# Mutating a helical minibinder against a glyoxalase-like protein

The target is a glyoxalase-like domain-containing protein from Micrococcales, and the sequence used may be a single domain of it. The binding site spans a helix, parts of two strands and their neighbouring loops.

Target sequence: MAYSFQVVIDSRDPHAQADWWAETLGWTVEPSDEDFIRRMIAEGYATEAETTTHHGVLVWASAQAICPPDQVGDRGRQRFLFQAVPEDKTVKNRVH

Starting design, an 86-residue minibinder: SRARYIAEYMMRRHRYYSLRVQLSFYQLSLATAIDRRAALPRSDDIRRRALSALMRLSRRMIRIVRRQIRRAARQMRYWQRKVEAS

Folding the sequences together gives this model.
């Protein structure tokens, strides 16, 4: 069984932080599955309010991830997940 | 009972291997941050400071996770011996 691990970073703007850290580290922003997002909305499991557009791409509003470019799609990939959390939780970063 | 000892062993083994993956992440994070910081111009103060912070965090987490690995390894061996003796 492949074990996996990611570091979760609480962020008020996950997409801006993911872009910035991907550039800083030489990593990539993980591709958005726009068709999956549209299906989840159509089937009632998500709402349009839970999405946004970033660089012309439909994305989840509350999270974005980055990983090394040579690991994209790997189940065991090393990953930073930038994630919006309830306001009272944003001061307790999980990465420290 | 032997079944309980096996369950404890498997739980500690899972913990051990999960921590090994966590260590690999922070080792990569540290190596990446060092290389990227060295490649940035000194005038890029913001990115250089952020990479320095990531280096400090990664070094701290490596130390912490290594201690946790040592503890998990001891626990895994303890329960392995209980299984063998049962």
């Amino acid at each position: 069984m492949a074990y996996s691990f990611q570091v979760v970073i609480d962020s008020r703007d996950p997409h801006a932080q993911a872009d910035w850290w991907a550039e800083t580290l030489g990593w990539t922003v993980e591709p958005s599955d726009e068709d999956f997002i549209r299906r989840m909305i159509a089937e009632g499991y998500a709402t349009e309010a839970e999405t946004t557009t970033h660089h012309g791409v439909l994305v989840w509003a509350s999270a974005q991830a980055i990983c090394p470019p040579d690991q994209v799609g790997d189940r065991g990939r090393q990953r930073f997940l930038f994630q919006a959390v309830p306001e009272d939780k944003t001061v307790k970063n999980r990465v420290h | 009972s032997r079944a309980r000892y096996i369950a404890e062993y498997m739980m500690r083994r899972h913990r051990y291997y999960s921590l090994r993956v966590q260590l690999s992440f922070y080792q990569l994070s540290l190596a990446t941050a060092i290389d990227r910081r060295a490649a940035l111009p000194r005038s890029d103060d913001i990115r250089r400071r952020a990479l320095s912070a990531l280096m400090r965090l990664s070094r701290r987490m490596i130390r912490i996770v290594r201690r946790q690995i040592r503890r998990a390894a001891r626990q895994m061996r303890y329960w392995q011996r209980k299984v063998e003796a049962s």

Every structure and effect reported here comes from a computational prediction, not a measurement.

On the target, the helix supplies W20, W21, E23, T24 and L25, the strands V7, R79 and F80, and the loops Y3, S4, F5, G26, W27 and Q78. The binder's first helix runs from target Y3 across the strands to L25, while its second lies against the target helix. Each trial mutates the parent, meaning the best binder design so far, and is compared with it.

## Trial 1: R36->P/A50->V

Binder R36, in helix 1, hydrogen-bonds to the backbone of target E23 and T24 and rests against L25. Binder A50, in helix 2, sits against target W20 and W21.

Per the model, R36->P/A50->V probably lowers affinity sharply, and the parent stays. No reliable pose emerges. Proline cannot make arginine's hydrogen bonds and tends to disrupt helices, while valine may crowd the tryptophans, so either mutation could be responsible.

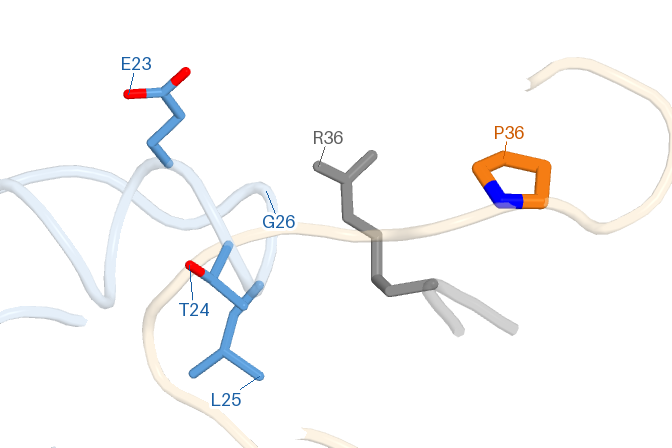
R36->P is overlaid on the parent's pose, with the old side chain gray, the new one orange and target E23, T24, L25 and G26 blue. Here and below, any dashes link polar atoms that lie close in one sampled model; a bond that most other predictions lack is treated as absent in the text.

## Trial 2: F25->Y/L57->I

Binder F25, in helix 1, nestles among target F5, V7, Q78, R79 and F80. Binder L57, in helix 2, makes no consistent contact.

In the computation, F25->Y/L57->I is predicted to weaken binding, and it is dropped. The variant's placement is uncertain. Tyrosine's hydroxyl may be hard to accommodate in a largely nonpolar patch, although an effect of isoleucine on helix 2 cannot be excluded.

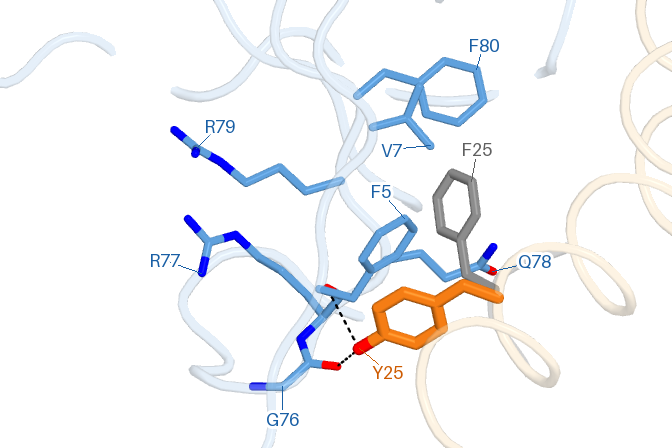
F25->Y is shown among target residues including F5, V7, Q78, R79 and F80.

## Trial 3: F25->Y/R36->Q

Both positions lie in helix 1, where F25 covers the target's strands and R36 reaches the backbone of target E23 and T24.

When F25->Y/R36->Q is modelled, the complex is strongly destabilized, so the parent is kept. There is no dependable pose to inspect. The loss exceeds that of trial 2, which shares the tyrosine, hinting that the shorter, uncharged glutamine is a poor substitute for arginine.

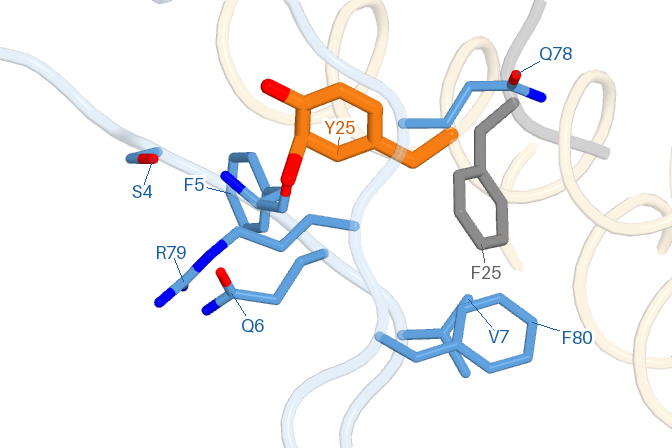
F25->Y is shown with target residues S4 to V7 and Q78 to F80.

## Trial 4: S18->F/L28->N

In binder helix 1, S18 only grazes target Y3. Further along, binder L28 leans on target W27 and Q78.

It seems from the prediction that S18->F/L28->N is favorable to binding, and the variant becomes the parent. The new phenylalanine lies against target Y3 and F5, while the asparagine just brushes Q78. A backbone hydrogen bond to target Q78 shifts from binder S24 to F25. Either the added aromatic contact or a smaller, polar neighbour for Q78 could help, and this trial does not separate them.

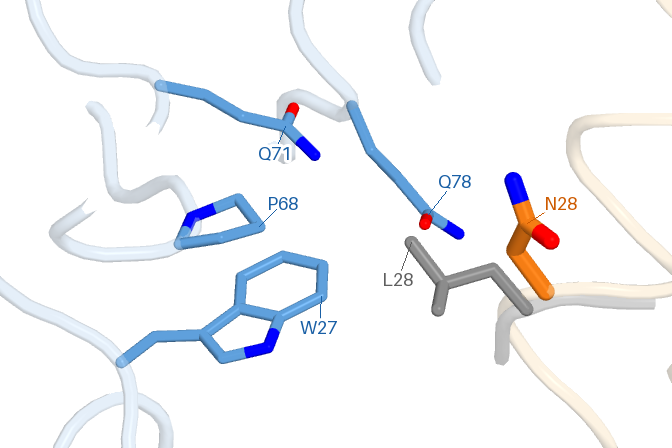
L28->N is shown beside target W27, P68, Q71 and Q78.

## Trial 5: F18->L/R47->V

Binder F18 contacts target Y3 and F5. Binder R47, in helix 2, lies along target W20, E23 and T24, forming a salt bridge with E23 and a hydrogen bond to T24.

For F18->L/R47->V, the predicted binding verdict is strongly unfavorable, and the pair is discarded. The model cannot place it with confidence. Valine has neither arginine's reach nor its polar tip, a plausible cause, though the change at position 18 is not tested apart from it.

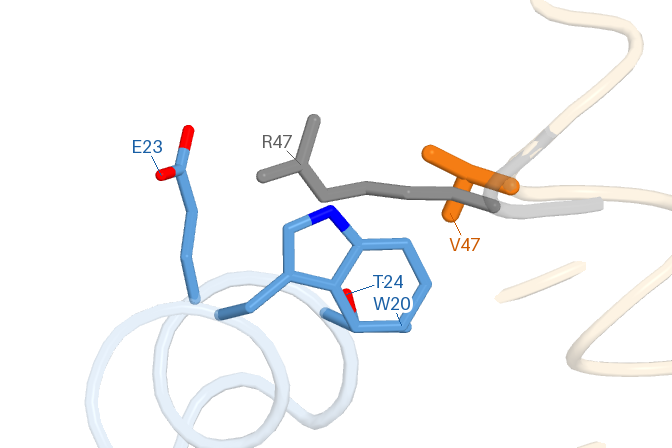
R47->V is superposed on the parent's pose beside target W20, E23 and T24.

## Trial 6: Y26->V

Binder Y26, in helix 1, sets its ring against target F5 and V7.

The Y26->V variant, modelled with the target, is seemingly a much weaker binder and is not kept. Valine still meets target F5 but no longer V7. Binder H14 and Y17 lose their interactions with target Y3, and binder F18 leaves target F5. New contacts, from binder Q22 to target V95 and binder L54 to target F80, do not compensate. The short, branched side chain probably changes how the whole helix sits.

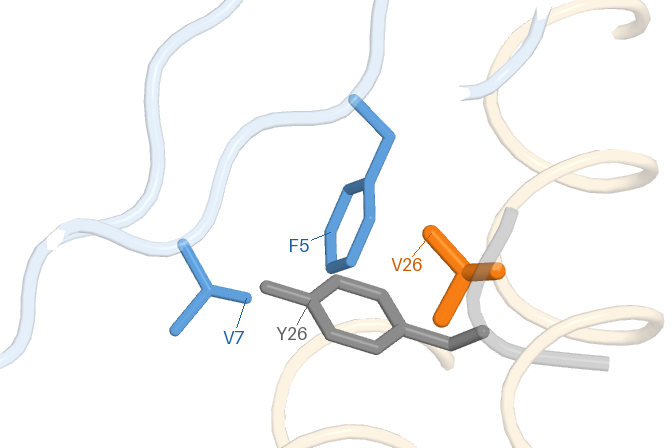
Y26->V is shown next to target F5 and V7.

## Trial 7: A50->L

The methyl group of binder A50 points from helix 2 toward target W20 and W21.

Per the model, A50->L probably reduces affinity, so alanine stays. Leucine touches both tryptophans and also target T24, so the contacts alone do not explain the loss. Its bulk may keep the two helices from sitting as closely as alanine allows.

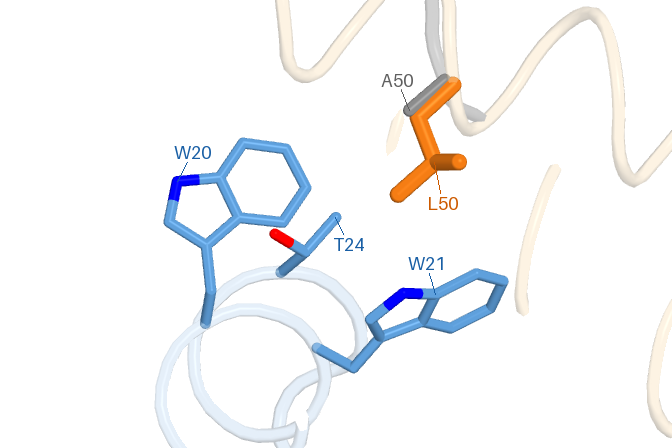
A50->L is shown against target W20, W21 and T24.

## Trial 8: L51->F

Binder L51, the next residue in helix 2, rests on target T24.

In the computation, L51->F is predicted to weaken binding greatly, and the parent is unchanged. No trustworthy pose results. Phenylalanine is still hydrophobic, so the likely difficulty is fitting a larger, rigid ring against the target helix.

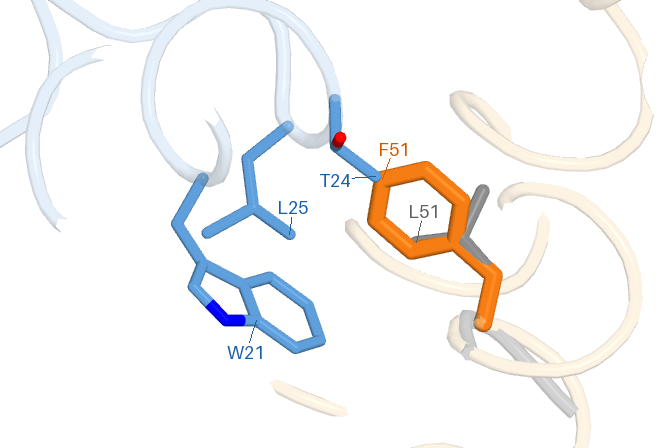
L51->F is overlaid on the parent's pose near target W21, T24 and L25.

## Trial 9: L51->E

The same binder leucine, in contact with target T24, now becomes a charged residue of similar size.

When L51->E is modelled, the complex is severely destabilized, and leucine is retained. The new contacts cannot be read reliably. Partly burying a carboxylate probably costs too much lost hydration. Together with trial 8, this suggests that both shape and nonpolar character matter here.

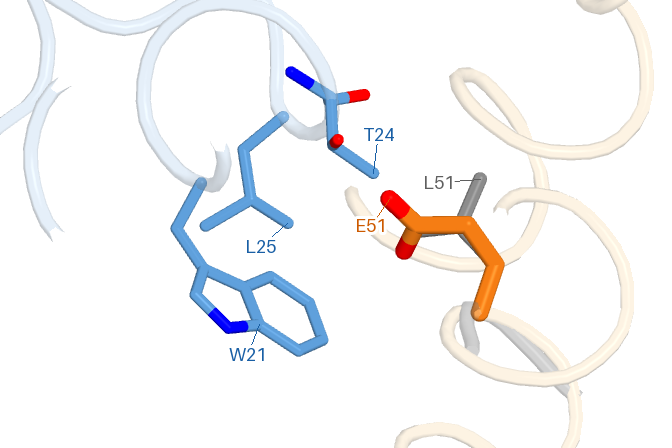
L51->E is superposed on the parent's pose near target W21, T24 and L25.

## Trial 10: Y26->F/S29->V

Binder Y26 contacts target F5 and V7. One turn along helix 1, binder S29 makes only glancing contact with target Q78 and F80.

Placed in the parent, Y26->F/S29->V seems favorable to predicted binding, and both mutations are carried forward. Phenylalanine keeps the ring's two contacts, and valine settles against target F80. Binder N28 gains contact with target Q78, while binder F25 loses its backbone hydrogen bond to that residue and binder R36 leaves target G26. Replacing two hydroxyl-bearing side chains plausibly suits this greasy surface, but neither can be credited alone.

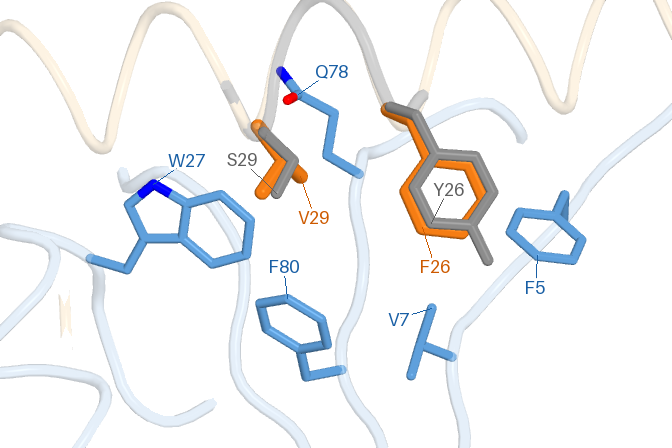
Y26->F/S29->V is shown with target F5, V7, W27, Q78 and F80.

## Trial 11: F26->L/R47->I

Binder F26 covers target F5 and V7. Binder R47 lies along the target helix, hydrogen-bonding to T24 and the W20 backbone and pairing with E23.

For F26->L/R47->I, the computed verdict on binding is very unfavorable, and the parent stands. The binding mode is unresolved. One mutation removes a ring and the other removes polar interactions, so both helices may lose their hold.

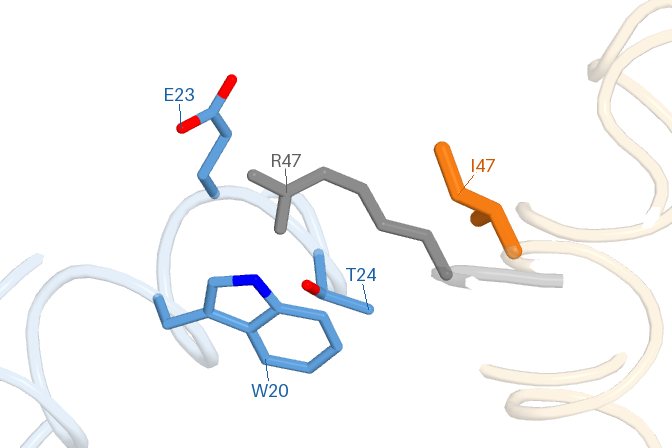
R47->I is overlaid on the parent's pose beside target W20, E23 and T24.

## Trial 12: Y17->F/F26->D

In helix 1, binder Y17 touches target Y3, and binder F26 touches target F5 and V7.

The modelled Y17->F/F26->D variant is seemingly a weaker binder and is set aside. Binder F17 has no lasting contact, and D26 hardly reaches target F5. Binder F18 also loses target F5, and binder F25 loses target V7 and F80, though it regains its backbone hydrogen bond to Q78. Binder L54 picks up target F80. Aspartate probably suits the nonpolar patch poorly, but its share of the loss is not isolated.

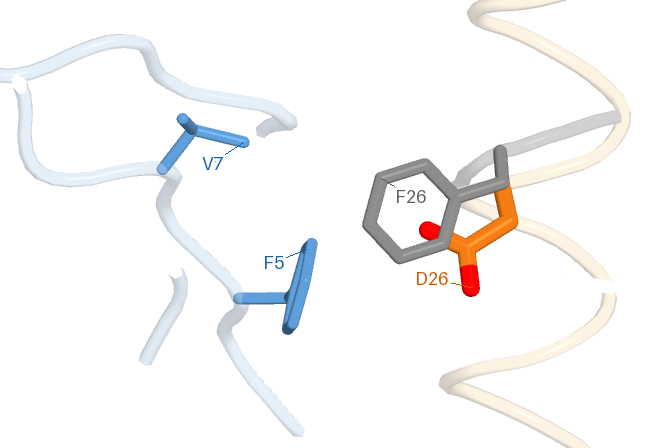
F26->D is shown next to target F5 and V7.

## Trial 13: F18->S

Binder F18 lies against target Y3 and F5, and this mutation restores the starting serine.

Per the model, F18->S probably leaves affinity about the same, and the parent keeps F18. Serine contacts target Y3 only, and binder R36 regains target G26. The ring appears dispensable here. That points to L28->N as the more useful part of trial 4, although the background has since changed.

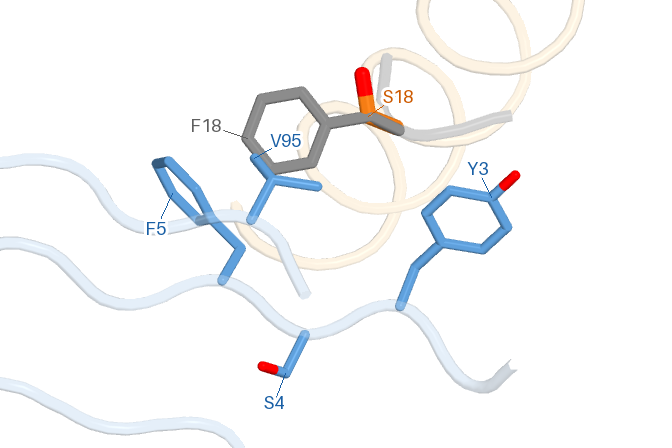
F18->S is shown with target Y3, S4, F5 and V95.

## Trial 14: L40->A

Binder L40 sits in the loop between the helices and has no persistent contact with the target.

In the computation, L40->A is predicted to strengthen binding, and it joins the parent. Alanine makes no steady contact either. Elsewhere, binder N28 gains a hydrogen bond to target Q78 and binder T32 meets target L25, while binder I46 and R47 lose contact with target W20 and E23, respectively. The contacts offer no direct explanation, though a smaller loop residue may let the helices settle differently.

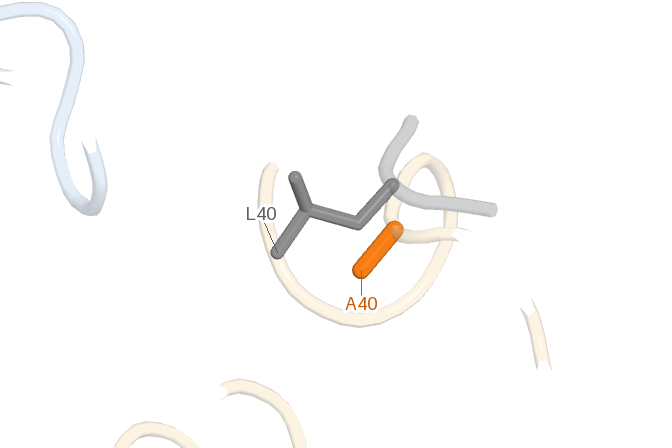
L40->A is shown with no target residue near enough to draw.

## Trial 15: F25->Q/R47->S

Binder F25 sits among target F5, V7 and Q78 to F80. Binder R47 now lies against target W20 and T24, hydrogen-bonding to the latter.

When F25->Q/R47->S is modelled, the complex is heavily destabilized, and neither mutation is kept. No convincing pose is found. Glutamine puts a polar group into a hydrophobic patch, and serine is probably too short to replace arginine, so both may contribute.

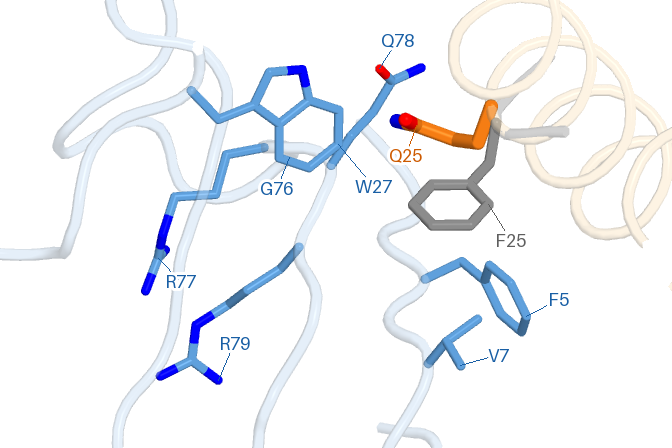
F25->Q is superposed on the parent's pose among target residues including F5, V7, W27, Q78 and R79.

## Trial 16: F26->L/R47->V

Binder F26 contacts target F5 and V7, while binder R47 contacts target W20 and T24.

In this parent, F26->L/R47->V seems highly unfavorable to predicted binding and is dropped. Its placement is too uncertain to give contacts. Every variant lacking R47 fares far worse, whatever accompanies the change, which implicates the arginine even though it is never mutated alone.

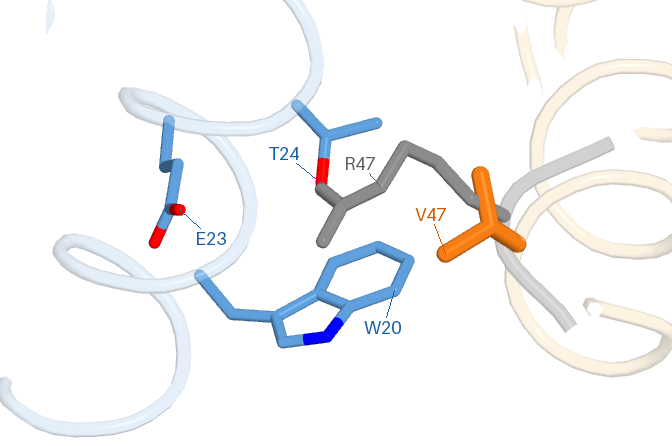
R47->V is shown beside target W20, E23 and T24.

## Trial 17: L54->E

Binder L54, in helix 2, leans against target W21.

For L54->E, the predicted binding verdict is strongly unfavorable, so leucine remains. The model settles on no clear pose. A carboxylate is probably a poor replacement for a hydrocarbon surface beside the tryptophan ring, echoing the glutamate at binder position 51.

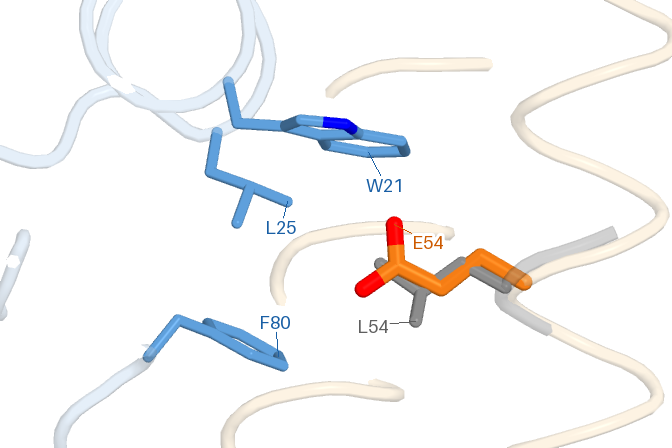
L54->E is overlaid on the parent's pose near target W21, L25 and F80.

## Trial 18: R36->M

Binder R36 hydrogen-bonds to the backbone of target E23 and T24 and lies against T24 and L25.

The R36->M variant, modelled in the complex, is seemingly a far weaker binder, and the parent stays. Methionine keeps the contact with target L25 but makes neither hydrogen bond. A long side chain alone thus appears insufficient. Arginine's charged tip probably matters because it can satisfy exposed carbonyls at the end of the target helix.

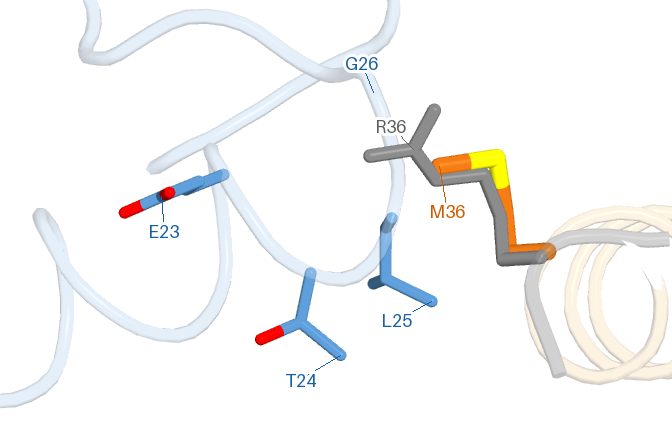
R36->M is shown with target E23, T24, L25 and G26.

## The final design

The best design is the parent from trial 14, which carries S18->F/Y26->F/L28->N/S29->V/L40->A. It is predicted to bind far better than the starting design, and its interface is modelled with confidence.

Final sequence: SRARYIAEYMMRRHRYYFLRVQLSFFQNVLATAIDRRAAAPRSDDIRRRALSALMRLSRRMIRIVRRQIRRAARQMRYWQRKVEAS

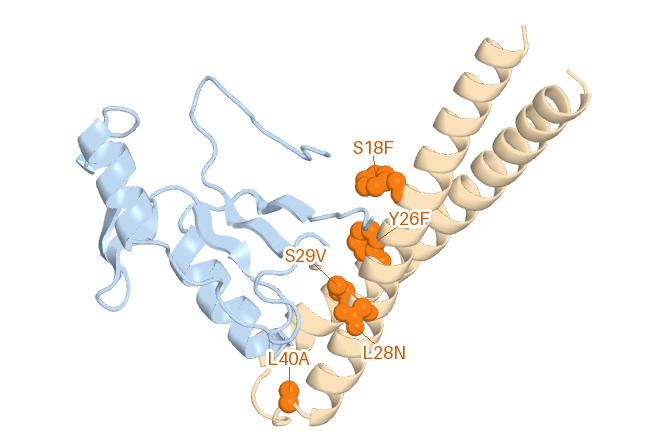
The whole final complex shows the target in pale blue and the binder in pale orange, with side chains that differ from the start as orange spheres.

## What this target wants from a binder

On binder helix 1, the predictions favor a nonpolar face, with phenylalanines at 25 and 26 and valine at 29 covering target F5, V7 and F80. They also favor asparagine at binder position 28, where it can hydrogen-bond to target Q78. Binder position 18 accepts phenylalanine or serine, and alanine is preferred to leucine at loop position 40.

Against the target helix, the predictions favor arginine at binder position 36 for its hydrogen bonds to the target backbone and, on less direct evidence, arginine at 47 beside target W20 and T24. Binder helix 2 does best with a small alanine at 50 and leucines at 51 and 54.

They disfavor replacing either arginine, adding bulk at 50 or 51, putting negative charge at 51 or 54, and giving up the ring at 26. Polar groups at 25 also look unfavorable, although they are tested only alongside other mutations.